Q: The target is a TIR domain-containing protein from Neoheterodontei: MTDYTVLQNYQFDAFISYAEDNTRFILDDVIPRLETENVSLCLHQRDFLPGNAISDNIIHAIQSSRRTVVILSIAFLRSKWCMYEFNMARMESIYSRGEDISLVIVMLEPVPNSTLPLEMLRWIQENSYIEYTIDHEGNDLFWNKLKRVITT

The starting minibinder is: DRRQIRRMRRSLREYYRYIKRRIRDEDASEETLRERRRLFRELDRIDRRLEKVYKIVMATGSEEAIREYKRLFRKFIQVMVELHALLDN

Structure prediction before any mutation:
């Protein structure tokens, strides 16, 4: 693991970690809201290079991004590759970023605390998270907050 | 840096626990079982060294010990990555 994050500008503002079930949220909401405002995003389906192991692509995405944003849902918790992304982003934050918190949790839907793995529950309790509102026309506050967390 | 090392150790233990909870041997091929056993032996070897170095870091704050802990941490994670790839989805 190379410690590039201490000495370089990031290629992306955010790597977006999401379960396949939530692809529509990414395509219909995340991309239009953020990329039109010049927030640079790394996305598995769009940005991962063919021919590399998926685990290596994930590590590269995390290390090349200022933030890793986890779109938390029940489906996220069930996916081994989503949980790999969460764990690698957590390791990157602790190992490479020092006290700069680079892992951001977005709660896309209610997830009971009893269903969260201990490591994720503890992370959420120790760090701030952002809840997605369902009010389509009135959720500018959510998007502005997310943009601010990603870009600062 | 003792604080960073404590956080690293806790996070490593949490991830290792996640891997152990997720491993299901019942349906795994013999090749997969053999590779998992090999990787767990390697993790155990690295973990023993991590614990020895951790005690030195906490007792002394030695910069050399901190660097060694970080080196071993990376090696442990590399092996964990191989194990994670062997998990059932």
């Amino acid at each position: 693991m190379t410690d590039y994050t201490v000495l370089q500008n990031y290629q992306f503002d955010a790597f977006i970690s999401y379960a396949e079930d939530n692809t529509r949220f990414i395509l219909d909401d995340v991309i239009p809201r953020l990329e039109t405002e010049n927030v640079s995003l790394c996305l598995h389906q769009r940005d991962f290079l063919p021919g590399n192991a998926i685990s290596d692509n994930i590590i590269h995405a995390i290390q090349s991004s200022r933030r890793t944003v986890v779109i938390l849902s029940i489906a996220f918790l069930r996916s081994k590759w989503c949980m790999y992304e969460f764990n690698m982003a957590r390791m990157e934050s602790i190992y490479s970023r020092g006290e700069d918190i680079s892992l951001v949790i977005v709660m896309l839907e209610p997830v009971p605390n009893s269903t969260l793995p201990l490591e994720m529950l503890r992370w959420i309790q120790e760090n701030s998270y952002i809840e997605y509102t369902i009010d389509h026309e009135g959720n500018d506050l959510f998007w502005n907050k997310l943009k601010r967390v990603i870009t600062t | 840096d003792r604080r960073q090392i404590r956080r690293m150790r806790r996070s490593l233990r949490e991830y290792y626990r996640y891997i152990k909870r997720r491993i299901r041997d019942e349906d795994a091929s013999e090749e997969t079982l053999r590779e998992r056993r090999r990787l767990f032996r390697e993790l155990d070897r690295i973990d023993r060294r991590l614990e020895k170095v951790y005690k030195i870091v906490m007792a002394t704050g030695s910069e050399e010990a901190i660097r060694e802990y970080k080196r071993l941490f990376r090696k442990f994670i590399q092996v964990m990555v191989e194990l994670h790839a062997l998990l059932d989805n």

A: Every structure and every effect of a sequence change described here comes from a prediction model, not from measurement.

Q: Might the V81->S variant be expected to bind more poorly?

A: No; it should bind better. On the binder's third helix, serine keeps valine's contact with target Y84 and adds a hydrogen bond, which may explain the gain. Binder A85 also reaches target W81. This becomes the parent, the best design so far.

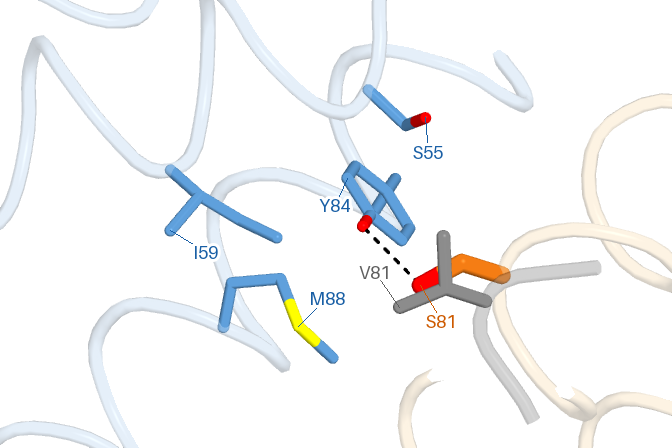
V81->S near target Y84 and M88, with the old side chain gray, the new one orange and target residues blue. Here and below, any dashes link polar atoms that lie close in one sampled model; some don't hold up in repeat predictions, and the text doesn't count them.

Q: Does A85->L lose or gain affinity relative to the parent?

A: It is predicted to lose affinity. Leucine keeps the backbone hydrogen bond to target K80 and the contact with W81, and also reaches S55. The added contact doesn't explain the loss, though bulk may be awkward here. A85 stays.

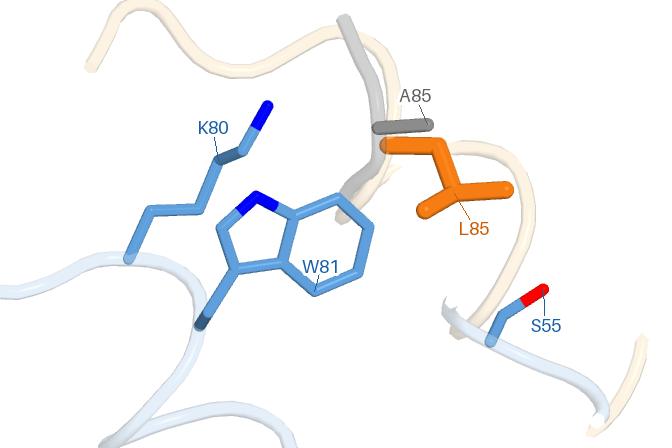
A85->L beside target S55, K80 and W81.

Q: Would a variant with E14->H, K70->I, F73->V and R74->M lose grip?

A: Yes, its modelled grip loosens greatly, and no reliable complex emerges. In the parent, E14 on the first helix forms salt bridges with target R90 and R122, while the other three lie against target Y95. No single swap can be blamed, and all are dropped.

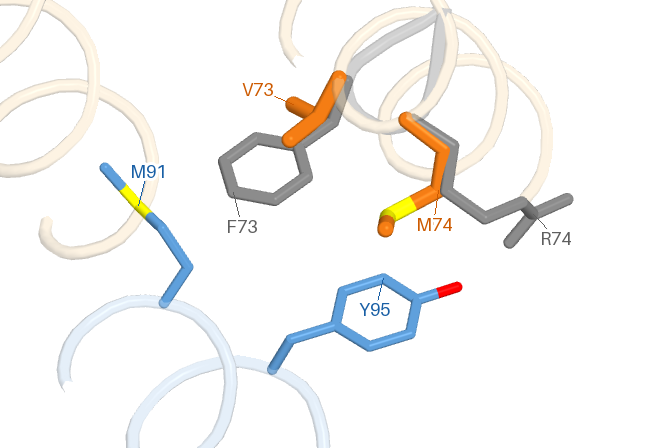
R74->M and F73->V overlaid on the parent's pose, near target M91 and Y95.

Q: Should E14->V alone go into affinity maturation?

A: No; it is predicted to undermine binding severely, leaving the binder's placement uncertain. Valine cannot pair with target R90 and R122, so glutamate's negative charge probably anchors the helix between these arginines.

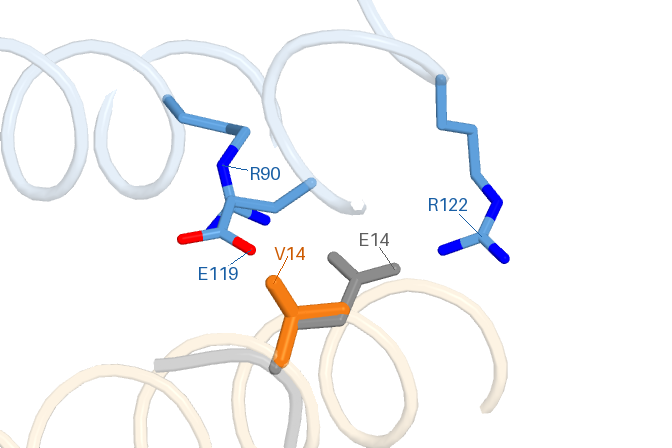
E14->V overlaid on the parent's pose, with target R90, E119 and R122.

Q: After Q4->L, E14->R, Y15->L and L87->D, does the binder hold on more or less avidly?

A: Far less avidly, the model suggests. The binder relocates: R14 pairs with target D47, and L15 meets L27, I31 and R46. Arginine at 14 would plausibly be repelled by the original site's arginines, but three other swaps confound that reading. The parent stands.

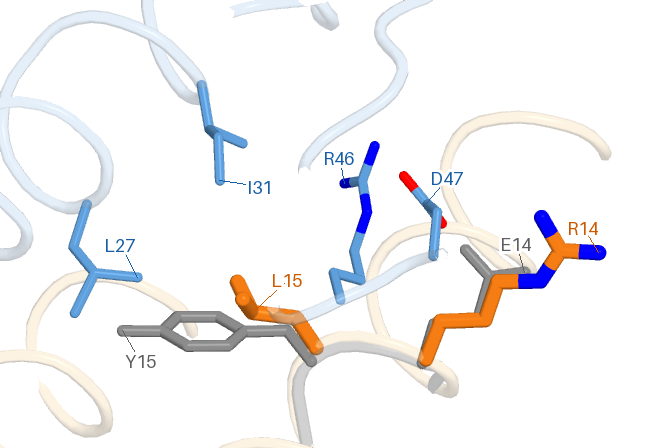
Y15->L and E14->R by target L27, I31, R46 and D47, with the parent overlaid on the variant's pose.

Q: Might S11->G, L12->P, R22->K and I77->L be expected to weaken binding?

A: Yes, much poorer binding is expected, again in a different pose. Binder residue 77 leaves target M88 and M91 for S55 and W81, and residue 22 loses target K80. Adjacent glycine and proline could destabilize the first helix. None is kept.

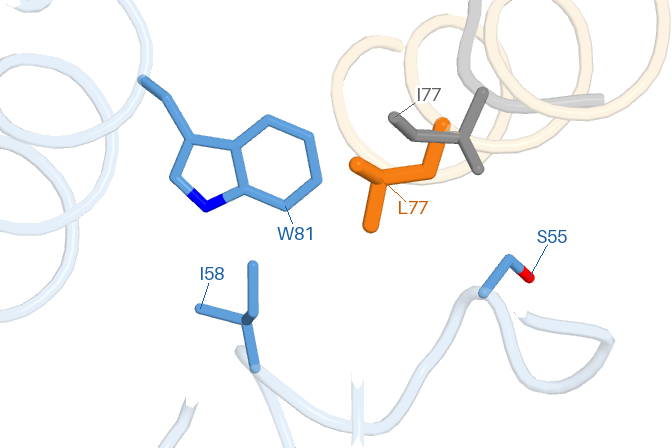
I77->L by target S55, I58 and W81, with the parent overlaid on the variant's pose.

Q: Is affinity lost or gained with Y15->I, R22->K, F73->Y and H84->Y?

A: The prediction is a large loss. The smaller I15 gives up target M88, K22 only grazes K80, and tyrosine at binder position 84 lacks histidine's hydrogen bond to the K80 backbone. Binder S81 also loses its bond to target Y84. New contacts elsewhere apparently don't compensate, so the parent remains.

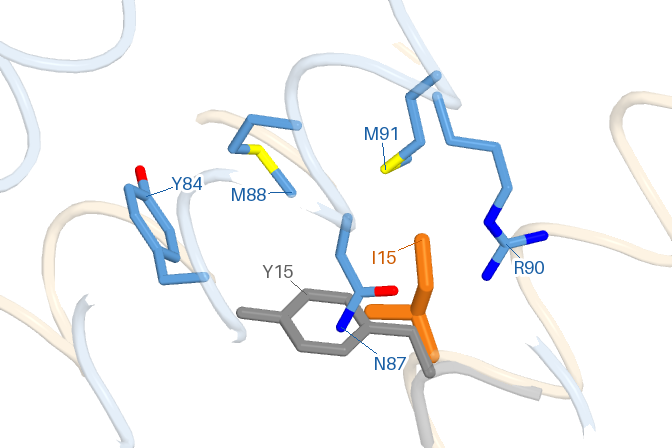
Y15->I among target Y84, N87, M88, R90 and M91.

Q: If S11->A, R74->L, D88->P and N89->D were made, would the grip slacken?

A: No, the predicted grip tightens. A11 still touches target M91, and alanine favors a helix. L74 gives up arginine's hydrogen bond to target Y95 but offers its ring a nonpolar partner. In the tail, P88 hardly meets the target, while D89 gains a salt bridge to K80. The credit can't be divided, and all four enter the new parent.

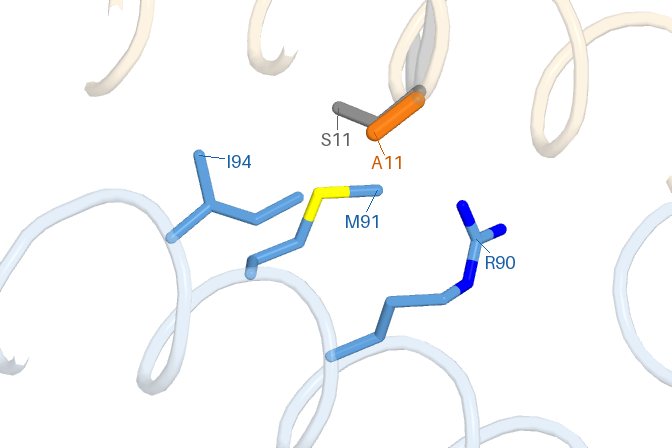
S11->A near target R90, M91 and I94.

Q: Does Y15->H belong in affinity maturation?

A: It's optional; predicted binding is about the same. Histidine loses target M88 but keeps M91, reaches Y84 and hydrogen-bonds to N87. Either ring seems to suit this partly polar patch. The parent keeps tyrosine.

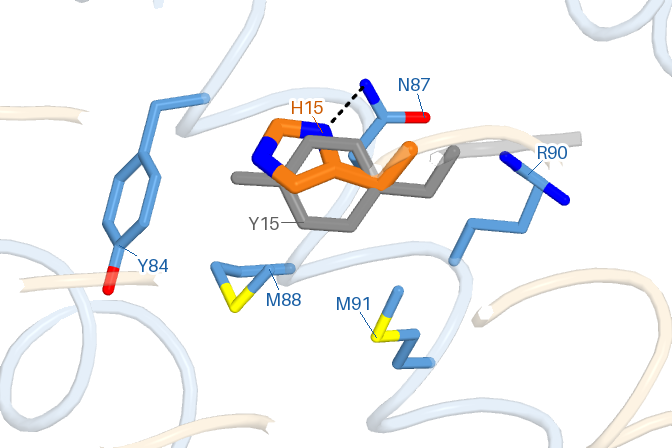
Y15->H among target Y84, N87, M88, R90 and M91.

Q: With L12->R, Y18->F, R22->V and I77->E, is the target bound more or less avidly?

A: Far less avidly in the prediction, which settles on no dependable arrangement. Glutamate puts a charge where I77 met target M88 and M91, and valine cannot make R22's hydrogen bond to the target's R78 backbone. Either could hurt, but neither is isolated. The set is discarded.

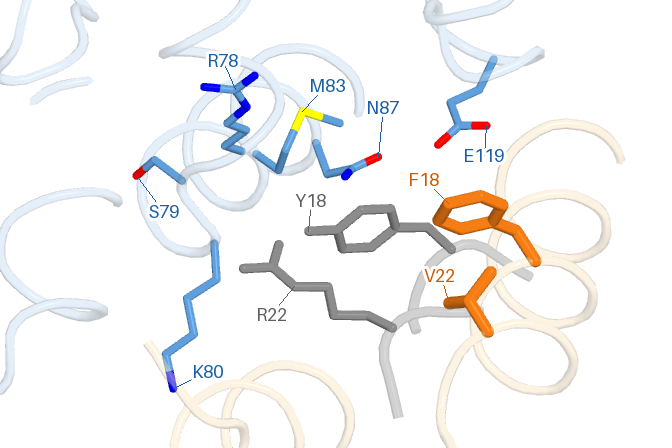
Y18->F and R22->V overlaid on the parent's pose, near target R78, K80 and M83.

Q: Might A11->K, Y18->H, L74->V and D89->S be expected to bind more poorly?

A: Yes, far poorer binding is expected. The binder shifts, with K11 pairing with target E92, H18 leaving M83 for Y95, and S89 far from its former partner K80. Perhaps lysine is too long for alanine's place against target M91. The parent is unchanged.

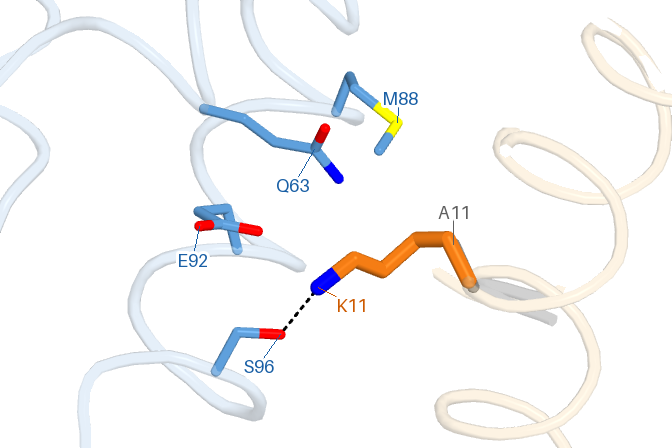
A11->K by target E92 and S96, with the parent overlaid on the variant's pose.

Q: Does A85->G lose or gain affinity?

A: Neither, by the prediction. Glycine gives up target W81 but retains the backbone hydrogen bond to K80. Considering leucine's result, this position seems to need smallness more than side-chain contact. Alanine stays.

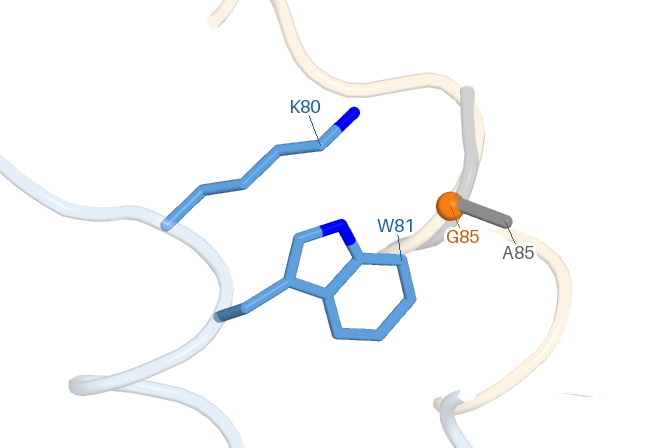
A85->G beside target K80 and W81.

Q: Would R3->E, K70->R, L74->I and L87->I cost the binder its grip?

A: Yes, the computed grip loosens greatly. The charge reversal at 3 removes a salt bridge to target E99, positions 70 and 74 largely withdraw from Y95, and I87 touches K80 without the earlier backbone bond. With losses at both ends of the interface, the cause is unresolved. None carries forward.

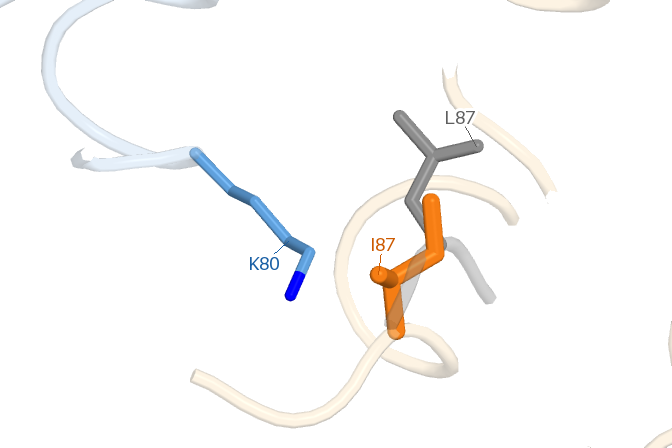
L87->I next to target K80.

Q: Should A11->S, L74->R, S81->V and D89->N go into affinity maturation?

A: No; these returns to the starting residues are predicted to undermine binding. S11 and R74 make hydrogen bonds to target R90 and Y95, but V81 loses the one to Y84, and N89 loses the K80 salt bridge. Retaining P88 evidently isn't enough, so the parent stands.

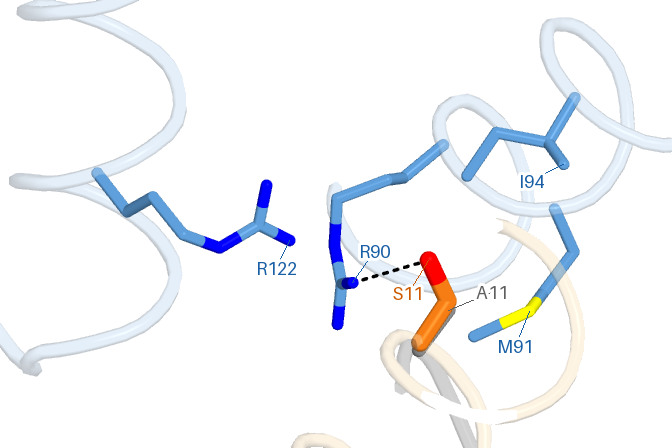
A11->S near target R90, M91, I94 and R122.

Q: After R21->K, is binding more or less avid?

A: Apparently neither; modelled binding looks unchanged. Lysine fails to maintain arginine's salt bridge to target E119, so this first-helix pairing seems dispensable, unlike those of E14. The parent retains R21.

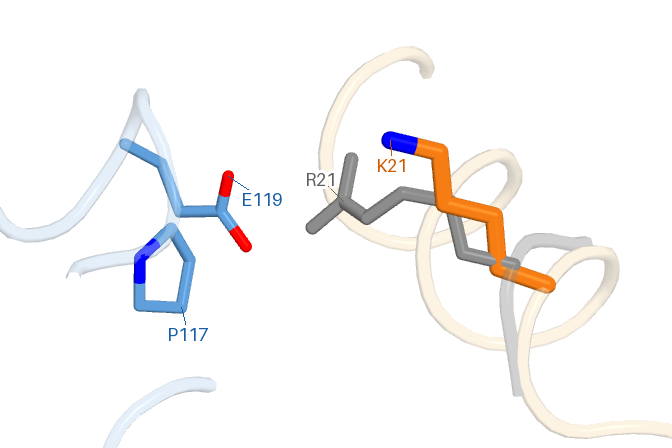
R21->K near target P117 and E119.

Q: Might L74->M be expected to bind more poorly?

A: No; predicted binding is similar. Methionine rests against target Y95 as leucine does, suggesting that either nonpolar chain serves. Leucine stays.

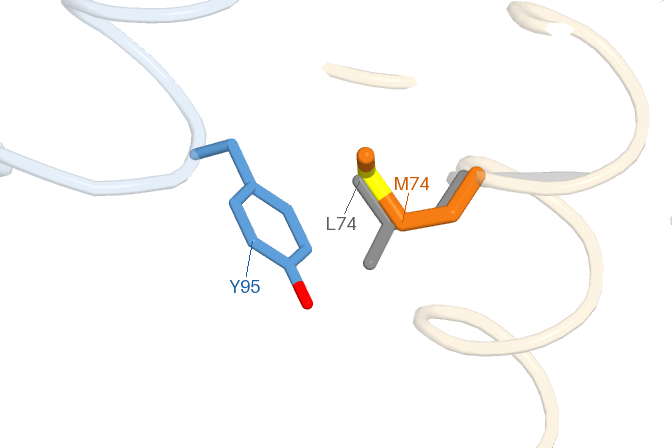
L74->M beside target Y95.

Q: Do R2->E, K20->R, S81->V and D89->N lose or gain affinity?

A: Neither is predicted, and the parent is kept. Positions 2 and 20 make no lasting target contact before or after. The hydrogen bond to target Y84 and the salt bridge to K80 both go, although V81 picks up M88. Serine's early advantage may therefore depend on context. Comparison with the previous four reversions hints that A11, L74 or both matter more, though the swaps at 2 and 20 cloud this.

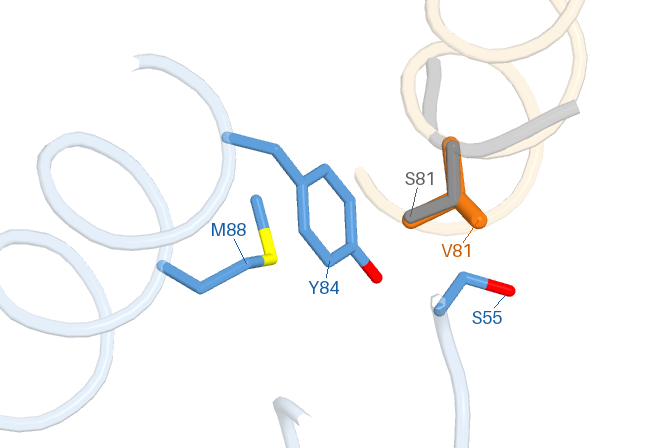
S81->V near target S55, Y84 and M88.

Q: Which design is best overall?

A: The one carrying S11->A, R74->L, V81->S, D88->P and N89->D, which has a confidently modelled interface and is predicted to bind far better than the start: DRRQIRRMRRALREYYRYIKRRIRDEDASEETLRERRRLFRELDRIDRRLEKVYKIVMATGSEEAIREYKRLFLKFIQVMSELHALLPD

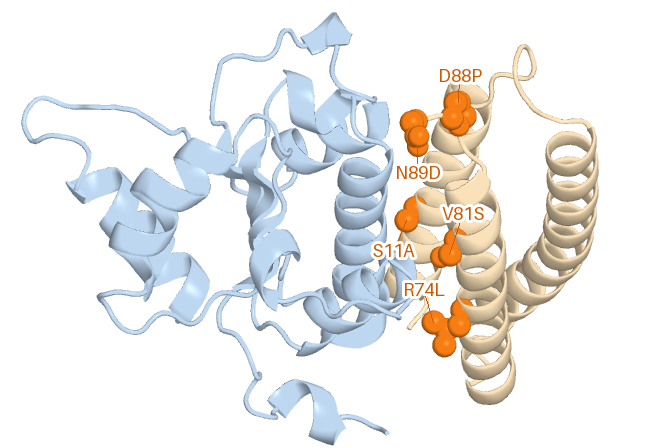
The final complex, with the target pale blue, the binder pale orange and side chains differing from the start as orange spheres.

Q: What does this target want from a binder?

A: The predictions most clearly favor glutamate at binder position 14, between target R90 and R122. Alongside it, they favor nonpolar cover for target M88, M91, I94 and Y95, supplied by binder M8, A11, Y15, F73, I77 and L74. Histidine also serves at 15, and methionine at 74.

Near target K80, W81 and Y84, the favored design has a small residue at 85 and hydrogen bonds from H84 and the binder's backbone. Serine at 81 may help, and aspartate at 89 complements K80, but neither seems essential.

The predictions argue against removing the acid at 14 or putting leucine's bulk at 85. More tentatively, since these came in groups, they disfavor a helix-breaking proline at 12, charges at 11 or 77, and reversing the charge of R3 opposite target E99.